# Mutations in a nanobody directed at a tyrosine recombinase

The target is a tyrosine recombinase from Enterobacterales.

Target sequence: MPNRRYLTESEVHRLLVAAKQGRNPERDCCLIWMCYIHGCRVSEISHWRLSDVDFASECIYIHRLKNGFSTIHPLYPIEKEVLFSWIAKRSSYKNAESDWVFLSRNGNRISRQVMTPTY

Starting nanobody, numbered sequentially along the chain: QVQLVESGGGLVQAGGSLRLSCAVSGRTSRFSPNGWFRQAPGKEREFVATIVSAIRFTLYADSVKGRFTISRDTAKNMVFLQMNSLKIEDTALYYCAVARELRRDGLPNPDFYDYWGQGTQVTVSS

Computed backbone of the complex, before any changes:
């Protein structure tokens, strides 16, 4: 049965160490931070769109899969740093004109399996 | 190739307003930063503002925050700088610039911008 719990602090540390050694460190570190801070599942974050990110207002519109509601969440300093770092690197990925925040190397929206096998 | 043409400069009294325009021709990515820089006589080129429209990101020099607003009309491929509450020290030749790549911490640095316009003069009188 898939684990639907939120990340603990020690799980975040372990995941960040592993991500920094992986093939997509900027993307995966950003993803881990967003899961941790927002208490979101990977399946929710994989549907984030660039059009929902607003650096000027320092916020992001977060869409919940189950309810269809979206909420406005402020971007904390660490979120701004890792998100900007990822988006800058993302410009080198295939299909970078896509509106999905998180892309695989082949240009598709990432899947929840990107993180699940790690822990 | 990317070409940039600034317009809208002129003479204005202190406290007044002016709107600069930059027509961008050629292909650019929506992740490409579009910036404004300025150079007063005897001074180095100074960062004013930049926009990355794909992520609604703007950055302003401290000296212009709250007075200047950068914006972009993507459909017309135009970049604007609305300048309010102008001061004598805002007198300068204003340049529009575009970078091909988005780089962390490169946005205020003129050396990271690949394409430049020829500039439009803004003169603020007392």
């Amino acid at each position: 049965m898939p684990n639907r719990r939120y990340l603990t602090e020690s799980e975040v540390h372990r995941l960040l160490v592993a991500a920094k050694q992986g093939r997509n460190p900027e993307r995966d570190c950003c993803l881990i931070w967003m899961c941790y801070i927002h208490g979101c599942r990977v399946s929710e974050i994989s549907h984030w769109r660039l059009s929902d990110v607003d650096f000027a207002s320092e916020c992001i519109y977060i869409h919940r899969l189950k309810n269809g509601f979206s909420t406005i969440h402020p971007l904390y300093p660490i979120e701004k740093e890792v998100l900007f770092s990822w988006i800058a690197k993302r410009s080198s990925y295939k299909n970078a004109e896509s509106d999905w925040v998180f892309l695989s190397r082949n240009g598709n929206r990432i899947s929840r399996q990107v993180m699940t096998p790690t822990y | 190739q990317v070409q940039l043409v600034e317009s809208g400069g002129g003479l204005v009294q202190a406290g007044g307003s002016l709107r600069l325009s930059c027509a961008v021709s050629g292909r650019t990515s929506r992740f490409s930063p579009n910036g404004w820089f300025r150079q007063a006589p005897g001074k180095e080129r100074e960062f004013v503002a930049t926009i990355v429209s794909a992520i609604r990101f703007t950055l302003y020099a401290d000296s212009v925050k709250g007075r200047f607003t950068i914006s972009r009309d993507t459909a017309k491929n135009m970049v604007f700088l609305q300048m309010n509450s102008l001061k004598i020290e805002d007198t300068a030749l204003y340049y529009c610039a575009v970078a091909r790549e988005l780089r962390r911490d490169g946005l205020p640095n003129p050396d990271f911008y690949d394409y430049w316009g020829q500039g439009t003069q803004v003169t603020v009188s007392s």

All structures and outcomes described here come from computational predictions assessed at the binding interface, and none is measured.

## Trial 1: Arg30 to His

Mutating Arg30 to His in CDR1 is predicted to render the binder less potent than the starting design. Arg30 forms a salt bridge with target Glu97 and hydrogen bonds to the backbone of Glu97 and Ser98. With histidine, the binder cannot be placed reliably on the target. Histidine is shorter and mostly uncharged, so it probably cannot replace these interactions. The starting sequence remains the working design, the one on which the next trial builds.

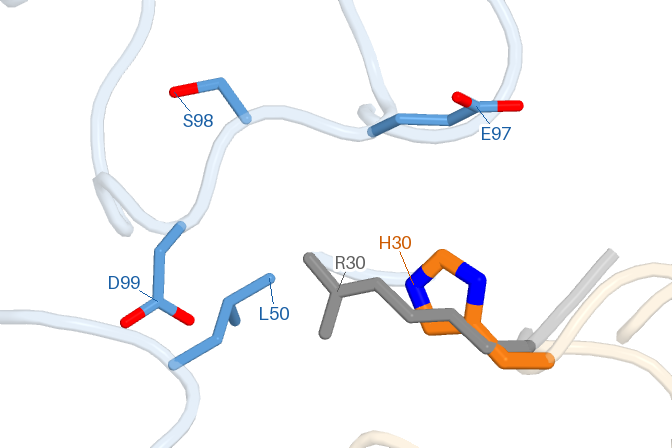
Arg30 to His beside target Leu50, Glu97, Ser98 and Asp99, with the old side chain in gray, the new one in orange and target residues in blue. Dashes in these pictures mark polar contacts in a single prediction; the discussion ignores those that don't recur across predictions.

## Trial 2: Phe31 to Leu

As far as predicted binding goes, Phe31 to Leu in CDR1 is strongly beneficial. Both side chains rest against target Leu50 and Ile87, which suggests that the smaller leucine fits this hydrophobic patch better than a rigid ring does.

Other binder residues adjust as well. Arg30 gains contacts with target Leu50 and Asp99 and a hydrogen bond from its own backbone to Glu97, while losing its salt bridge to Glu97. Binder Arg56 loses its salt bridge to target Asp54. Leu31 enters the working design.

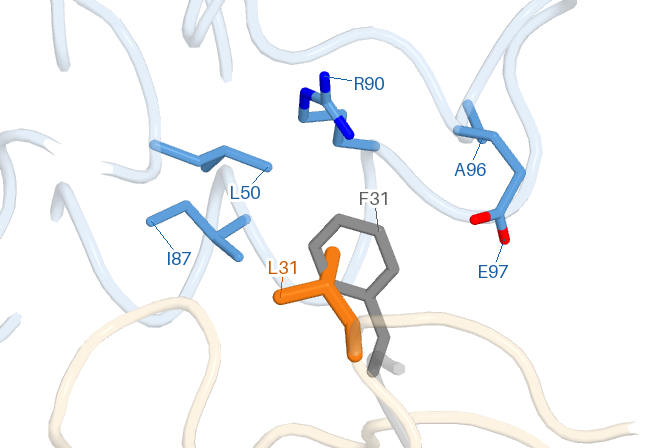
Phe31 to Leu among target residues including Leu50, Ile87 and Arg90.

## Trial 3: Leu102 to His

The computed outcome of Leu102 to His in CDR3 is a large loss of binding. Leu102 lies against Phe84, Ile87 and Ala88, a nonpolar face of a target helix, whereas the histidine variant has no dependable binding mode. A polar ring is probably a poor match for side chains that offer it no hydrogen bonds. Leu102 is retained.

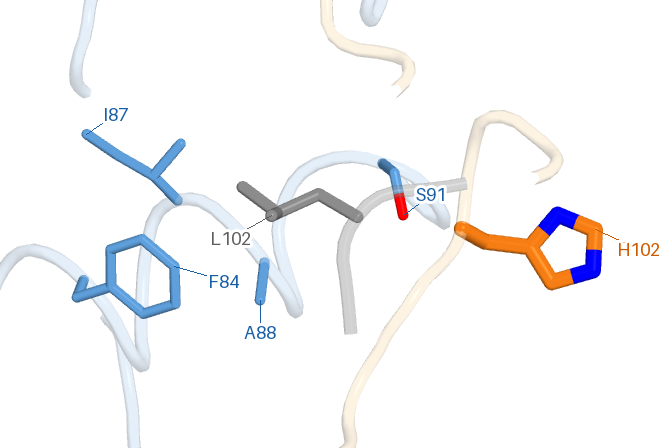
Leu102 to His, laid onto the working design's pose, with target Phe84, Ile87, Ala88 and Ser91.

## Trial 4: Phe57 to Leu

If Phe57 in CDR2 is mutated to Leu, binding is expected to stay about flat. Leucine keeps the contacts with target Phe55 and Phe84, so a hydrophobic side chain seems sufficient here even without a ring. Elsewhere, binder Arg104 gains a salt bridge to target Glu81, and binder Arg30 loses its hydrogen bonds to target Glu97. The working design keeps Phe57.

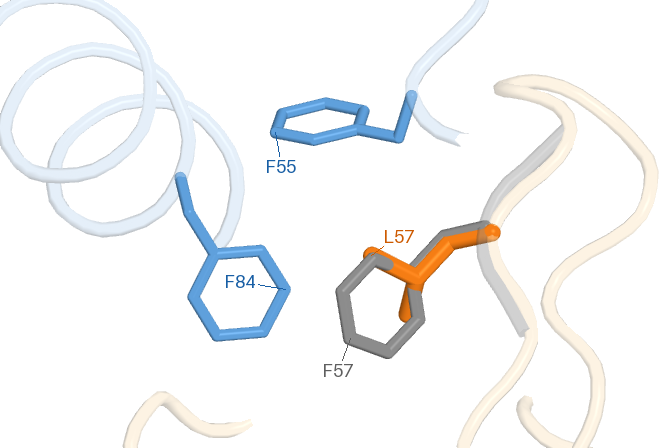
Phe57 to Leu beside target Phe55 and Phe84.

## Trial 5: Ser29 to Thr, Leu31 to Tyr, Arg56 to His and Phe57 to Pro

Together, Ser29 to Thr, Leu31 to Tyr, Arg56 to His and Phe57 to Pro are predicted to render the binder far less potent than the working design. Beforehand, binder Ser29 grazes target Glu97, Leu31 sits on target Leu50 and Ile87, and Phe57 meets target Phe55 and Phe84. Binder Arg56 lies along target Asp54, hydrogen bonds to the backbone of Ser51 and Val53, and pairs its own backbone with that of Ala56.

The variant yields no trustworthy complex. Tyrosine may crowd the hydrophobic patch, histidine lacks the reach of arginine, and proline could distort the CDR2 backbone, but the trial cannot separate these effects. None of the mutations is kept.

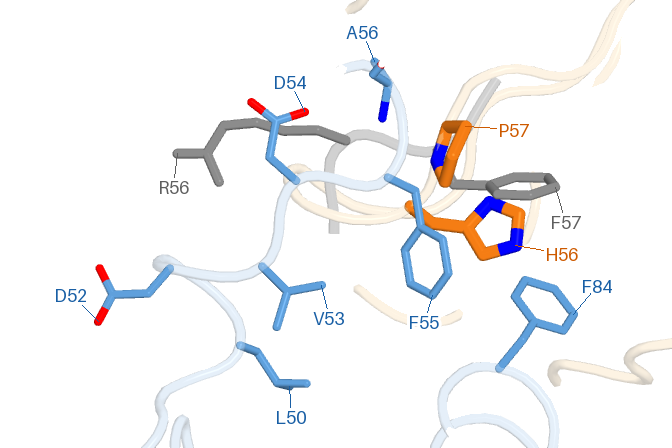
Arg56 to His and Phe57 to Pro, laid onto the working design's pose, with target residues including Asp54, Phe55, Ala56 and Phe84.

## Trial 6: Leu102 to Asn

In terms of modelled binding, Leu102 to Asn is severely detrimental. Where leucine covers target Phe84, Ile87 and Ala88, the asparagine variant leaves the binder's position uncertain. Asparagine resembles leucine in shape but ends in a polar amide. Taken with the histidine result, this points to polarity as the likely problem. Leu102 stays.

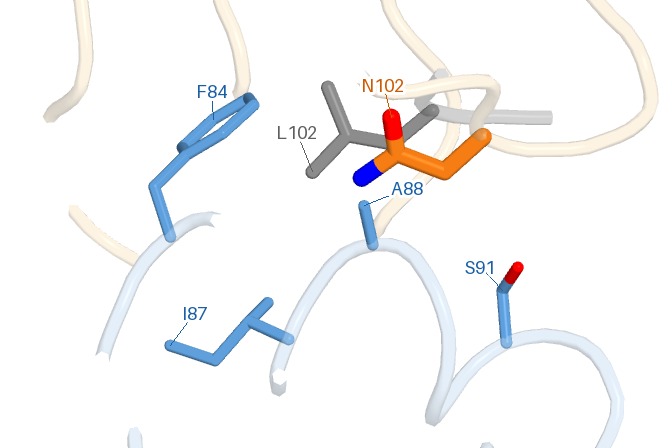
Leu102 to Asn with target Phe84, Ile87, Ala88 and Ser91.

## Trial 7: Ala54 to Thr

The predicted outcome of Ala54 to Thr in CDR2 is a gain in binding. Alanine only skims target Leu50, Ser51 and Val53, while threonine settles against Leu50. Its branched side chain plausibly fills space that alanine leaves open. The gain comes even though binder Arg30 loses its own contact with target Leu50 and its hydrogen bond to the Glu97 backbone. Thr54 joins the working design.

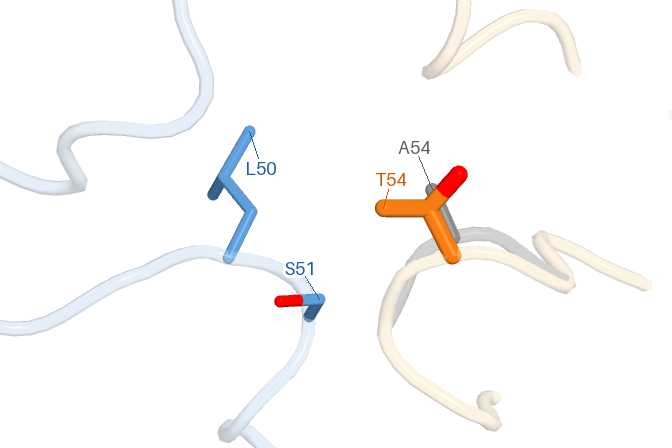
Ala54 to Thr beside target Leu50 and Ser51.

## Trial 8: Ser29 to Arg, Asn34 to Phe, Thr58 to Tyr and Arg103 to Asp

If Ser29 to Arg, Asn34 to Phe, Thr58 to Tyr and Arg103 to Asp are applied together, binding is expected to go up. Tyr58 in CDR2 reaches target Ala56, where threonine has no consistent partner. Arg29, like serine, only brushes target Glu97. Position 34 makes no lasting target contact in either form, and Asp103 gives up a marginal contact with target Ala88.

Binder Arg30 regains its hydrogen bond to the backbone of target Glu97 but no longer packs against that residue, and binder Arg104 loses contact with target Ser85. The added tyrosine packing is one possible contributor, although no single mutation can be credited. All four are carried forward.

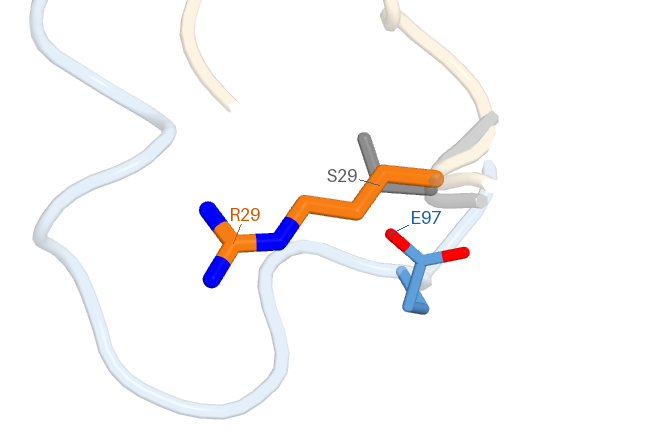
Ser29 to Arg beside target Glu97.

## Trial 9: Pro108 to Thr

Pro108 to Thr in CDR3 is predicted to leave the binder about as potent as the working design. Neither residue engages the target consistently. Binder Arg104 picks up a contact with target Ser85, and binder Leu107 one with target Phe84, perhaps because removing proline lets the loop shift. These additions bring no clear advantage, and Pro108 is retained.

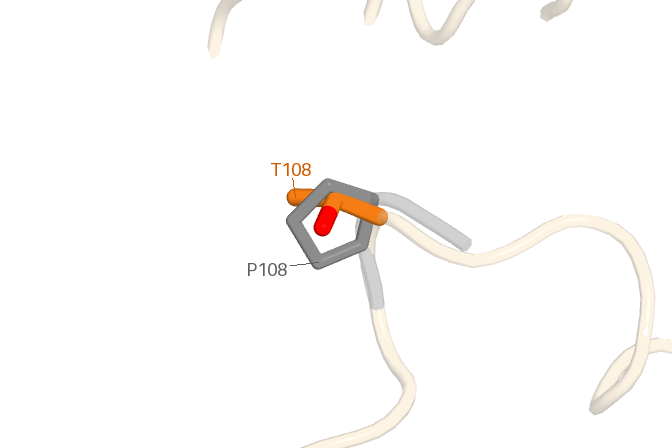
Pro108 to Thr, with no target residue near enough to be drawn.

## Trial 10: Arg104 to Val

As far as computed binding goes, Arg104 to Val in CDR3 is strongly detrimental. Both side chains lie against target Phe84, so the contacts do not explain the loss. Arginine's length or charge may matter, or the β-branched valine may alter the loop's shape, but these are conjectures. The working design keeps Arg104.

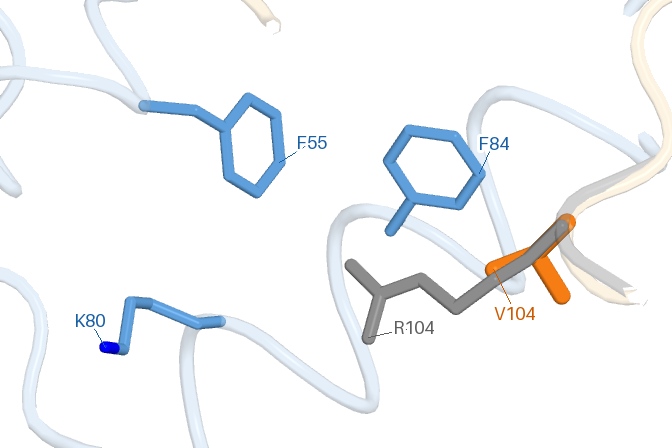
Arg104 to Val with target Phe55, Lys80 and Phe84.

## Trial 11: Asp111 to Gly

The modelled outcome of Asp111 to Gly in CDR3 is no real change in binding. Neither residue has a stable contact with the target, which is consistent with the aspartate contributing little to the interface. The mutation is not adopted.

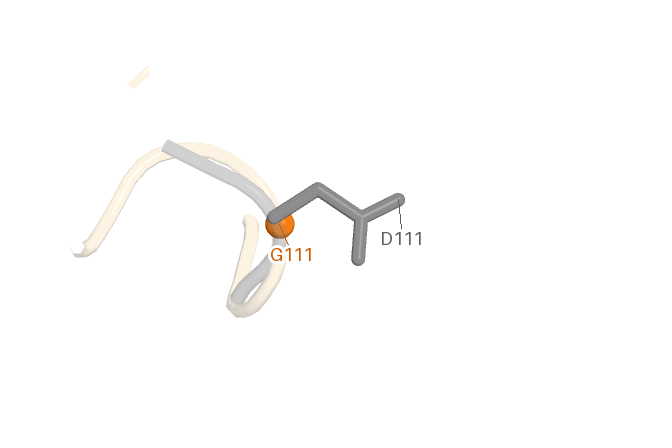
Asp111 to Gly, with no target residue close enough to appear.

## Trial 12: Arg56 to Tyr

If Arg56 in CDR2 is mutated to Tyr, binding is predicted to go down. In the working design, Arg56 again forms a salt bridge with target Asp54 and hydrogen bonds to the backbone of Ser51 and Val53. Tyrosine loses these interactions, although it preserves the packing against target Asp54 and the backbone pairing with Ala56. The charged, hydrogen-donating tip of arginine therefore appears to supply something that bulk alone cannot. Arg56 stays.

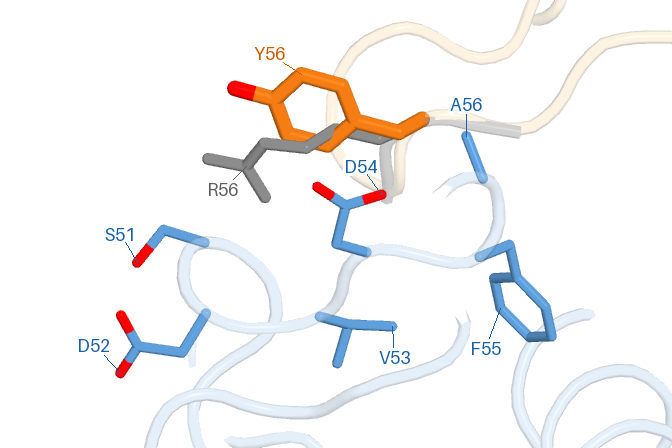
Arg56 to Tyr along the target segment from Ser51 to Ala56.

## Trial 13: Leu102 to Ile

Leu102 to Ile is expected to leave the binder roughly equal in potency to the working design. Isoleucine keeps the contacts with target Phe84 and Ala88 but loses Ile87, while binder Glu101 gains a contact with target Ser91. Unlike histidine and asparagine, isoleucine is nonpolar, which probably explains why it is tolerated. Leu102 is retained.

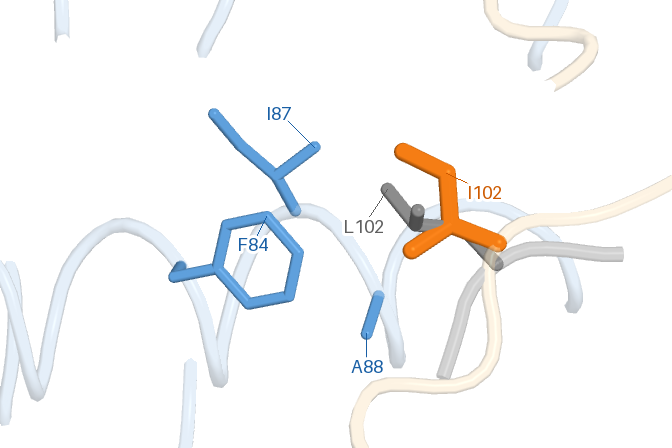
Leu102 to Ile with target Phe84, Ile87 and Ala88.

## Trial 14: Leu102 to Val

For predicted binding, Leu102 to Val is essentially neutral. The shorter valine still meets target Phe84 but no longer reaches Ile87 or Ala88. Across the variants at this position, nonpolar character seems to matter more than full coverage of the helix face. The working design is unchanged.

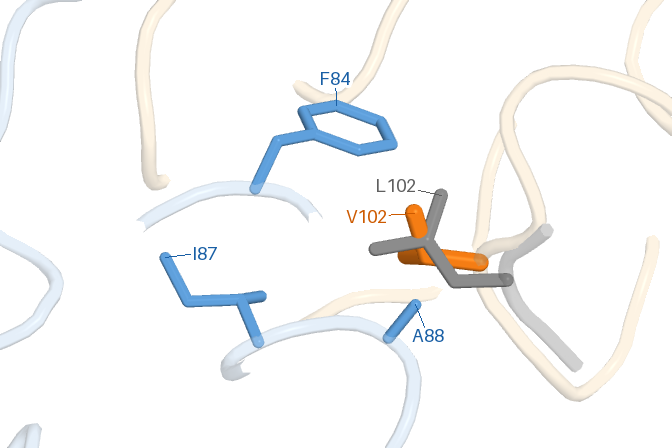
Leu102 to Val with target Phe84, Ile87 and Ala88.

## Trial 15: Thr54 to Arg

The computed outcome of Thr54 to Arg is no appreciable change in binding. Arginine exchanges threonine's contact with target Leu50 for packing against Ser51 and a salt bridge with Asp99. Binder Arg30 meanwhile shifts its packing from target Asp99 to Glu97. The gains and losses seem to cancel, so a new salt bridge need not improve a design. Thr54 stays.

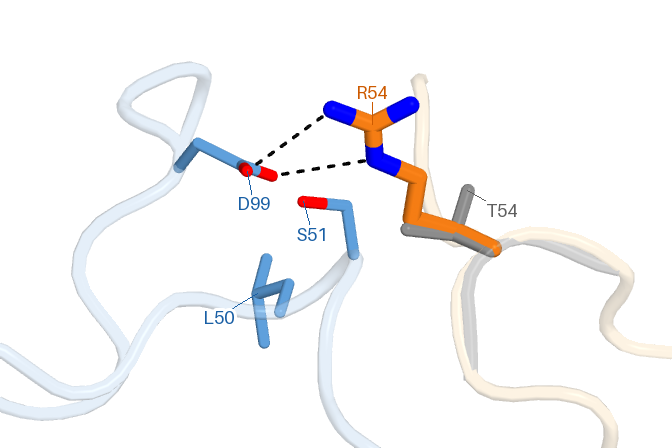
Thr54 to Arg with target Leu50, Ser51 and Asp99.

## Trial 16: Arg29 to Lys

If Arg29 in CDR1 is mutated to Lys, modelled binding stays about flat. Both residues are positively charged and make only glancing contact with target Glu97, so the exchange probably alters little. Arg29 is retained.

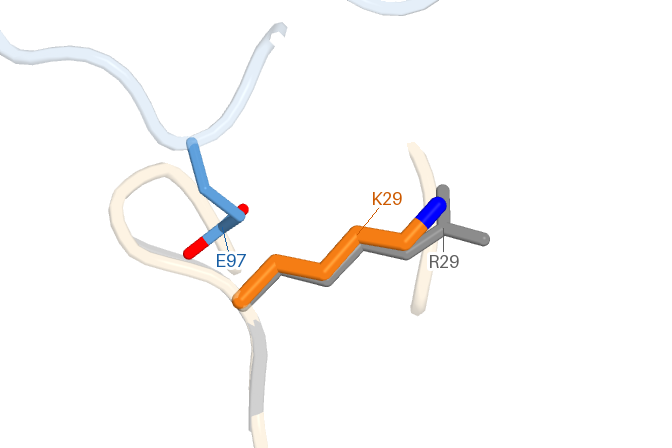
Arg29 to Lys beside target Glu97.

## The resulting design and what the target favors

The best design overall is the one reached in trial 8. It carries Ser29 to Arg, Phe31 to Leu, Asn34 to Phe, Ala54 to Thr, Thr58 to Tyr and Arg103 to Asp. Its interface is modelled with confidence, and its predicted binding is far better than that of the starting nanobody.

Final sequence: QVQLVESGGGLVQAGGSLRLSCAVSGRTRRLSPFGWFRQAPGKEREFVATIVSTIRFYLYADSVKGRFTISRDTAKNMVFLQMNSLKIEDTALYYCAVARELDRDGLPNPDFYDYWGQGTQVTVSS

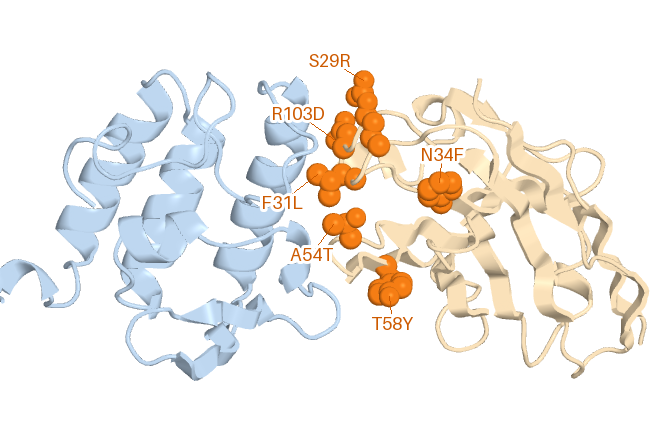
The whole final complex, with the target in pale blue, the binder in pale orange and the side chains that differ from the start as orange spheres.

The predictions favor a binder that covers the hydrophobic surface formed by target Leu50, Phe55, Phe84 and Ile87. At binder position 31, leucine is much preferred to phenylalanine. Position 57 accepts phenylalanine or leucine, and position 102 accepts leucine, isoleucine or valine. At position 54, threonine improves on alanine, and arginine does about as well as threonine. Binder Ile55, which is never varied, lies on the same surface and pairs its backbone with target Phe55. Binder Tyr58 extends the contact to target Ala56, though its separate value is untested.

Around this core, the predictions favor arginine at binder position 30, facing target Glu97 and Asp99, and at position 56, facing target Asp54 and the nearby backbone. Arginine is also favored at position 104 beside target Phe84, for less evident reasons. Binder positions 29, 108 and 111 tolerate the single mutations tried. The changes predicted to weaken binding, and so best avoided, are polar residues at 102, histidine at 30, tyrosine at 56, valine at 104, and the combination of Thr29, Tyr31, His56 and Pro57.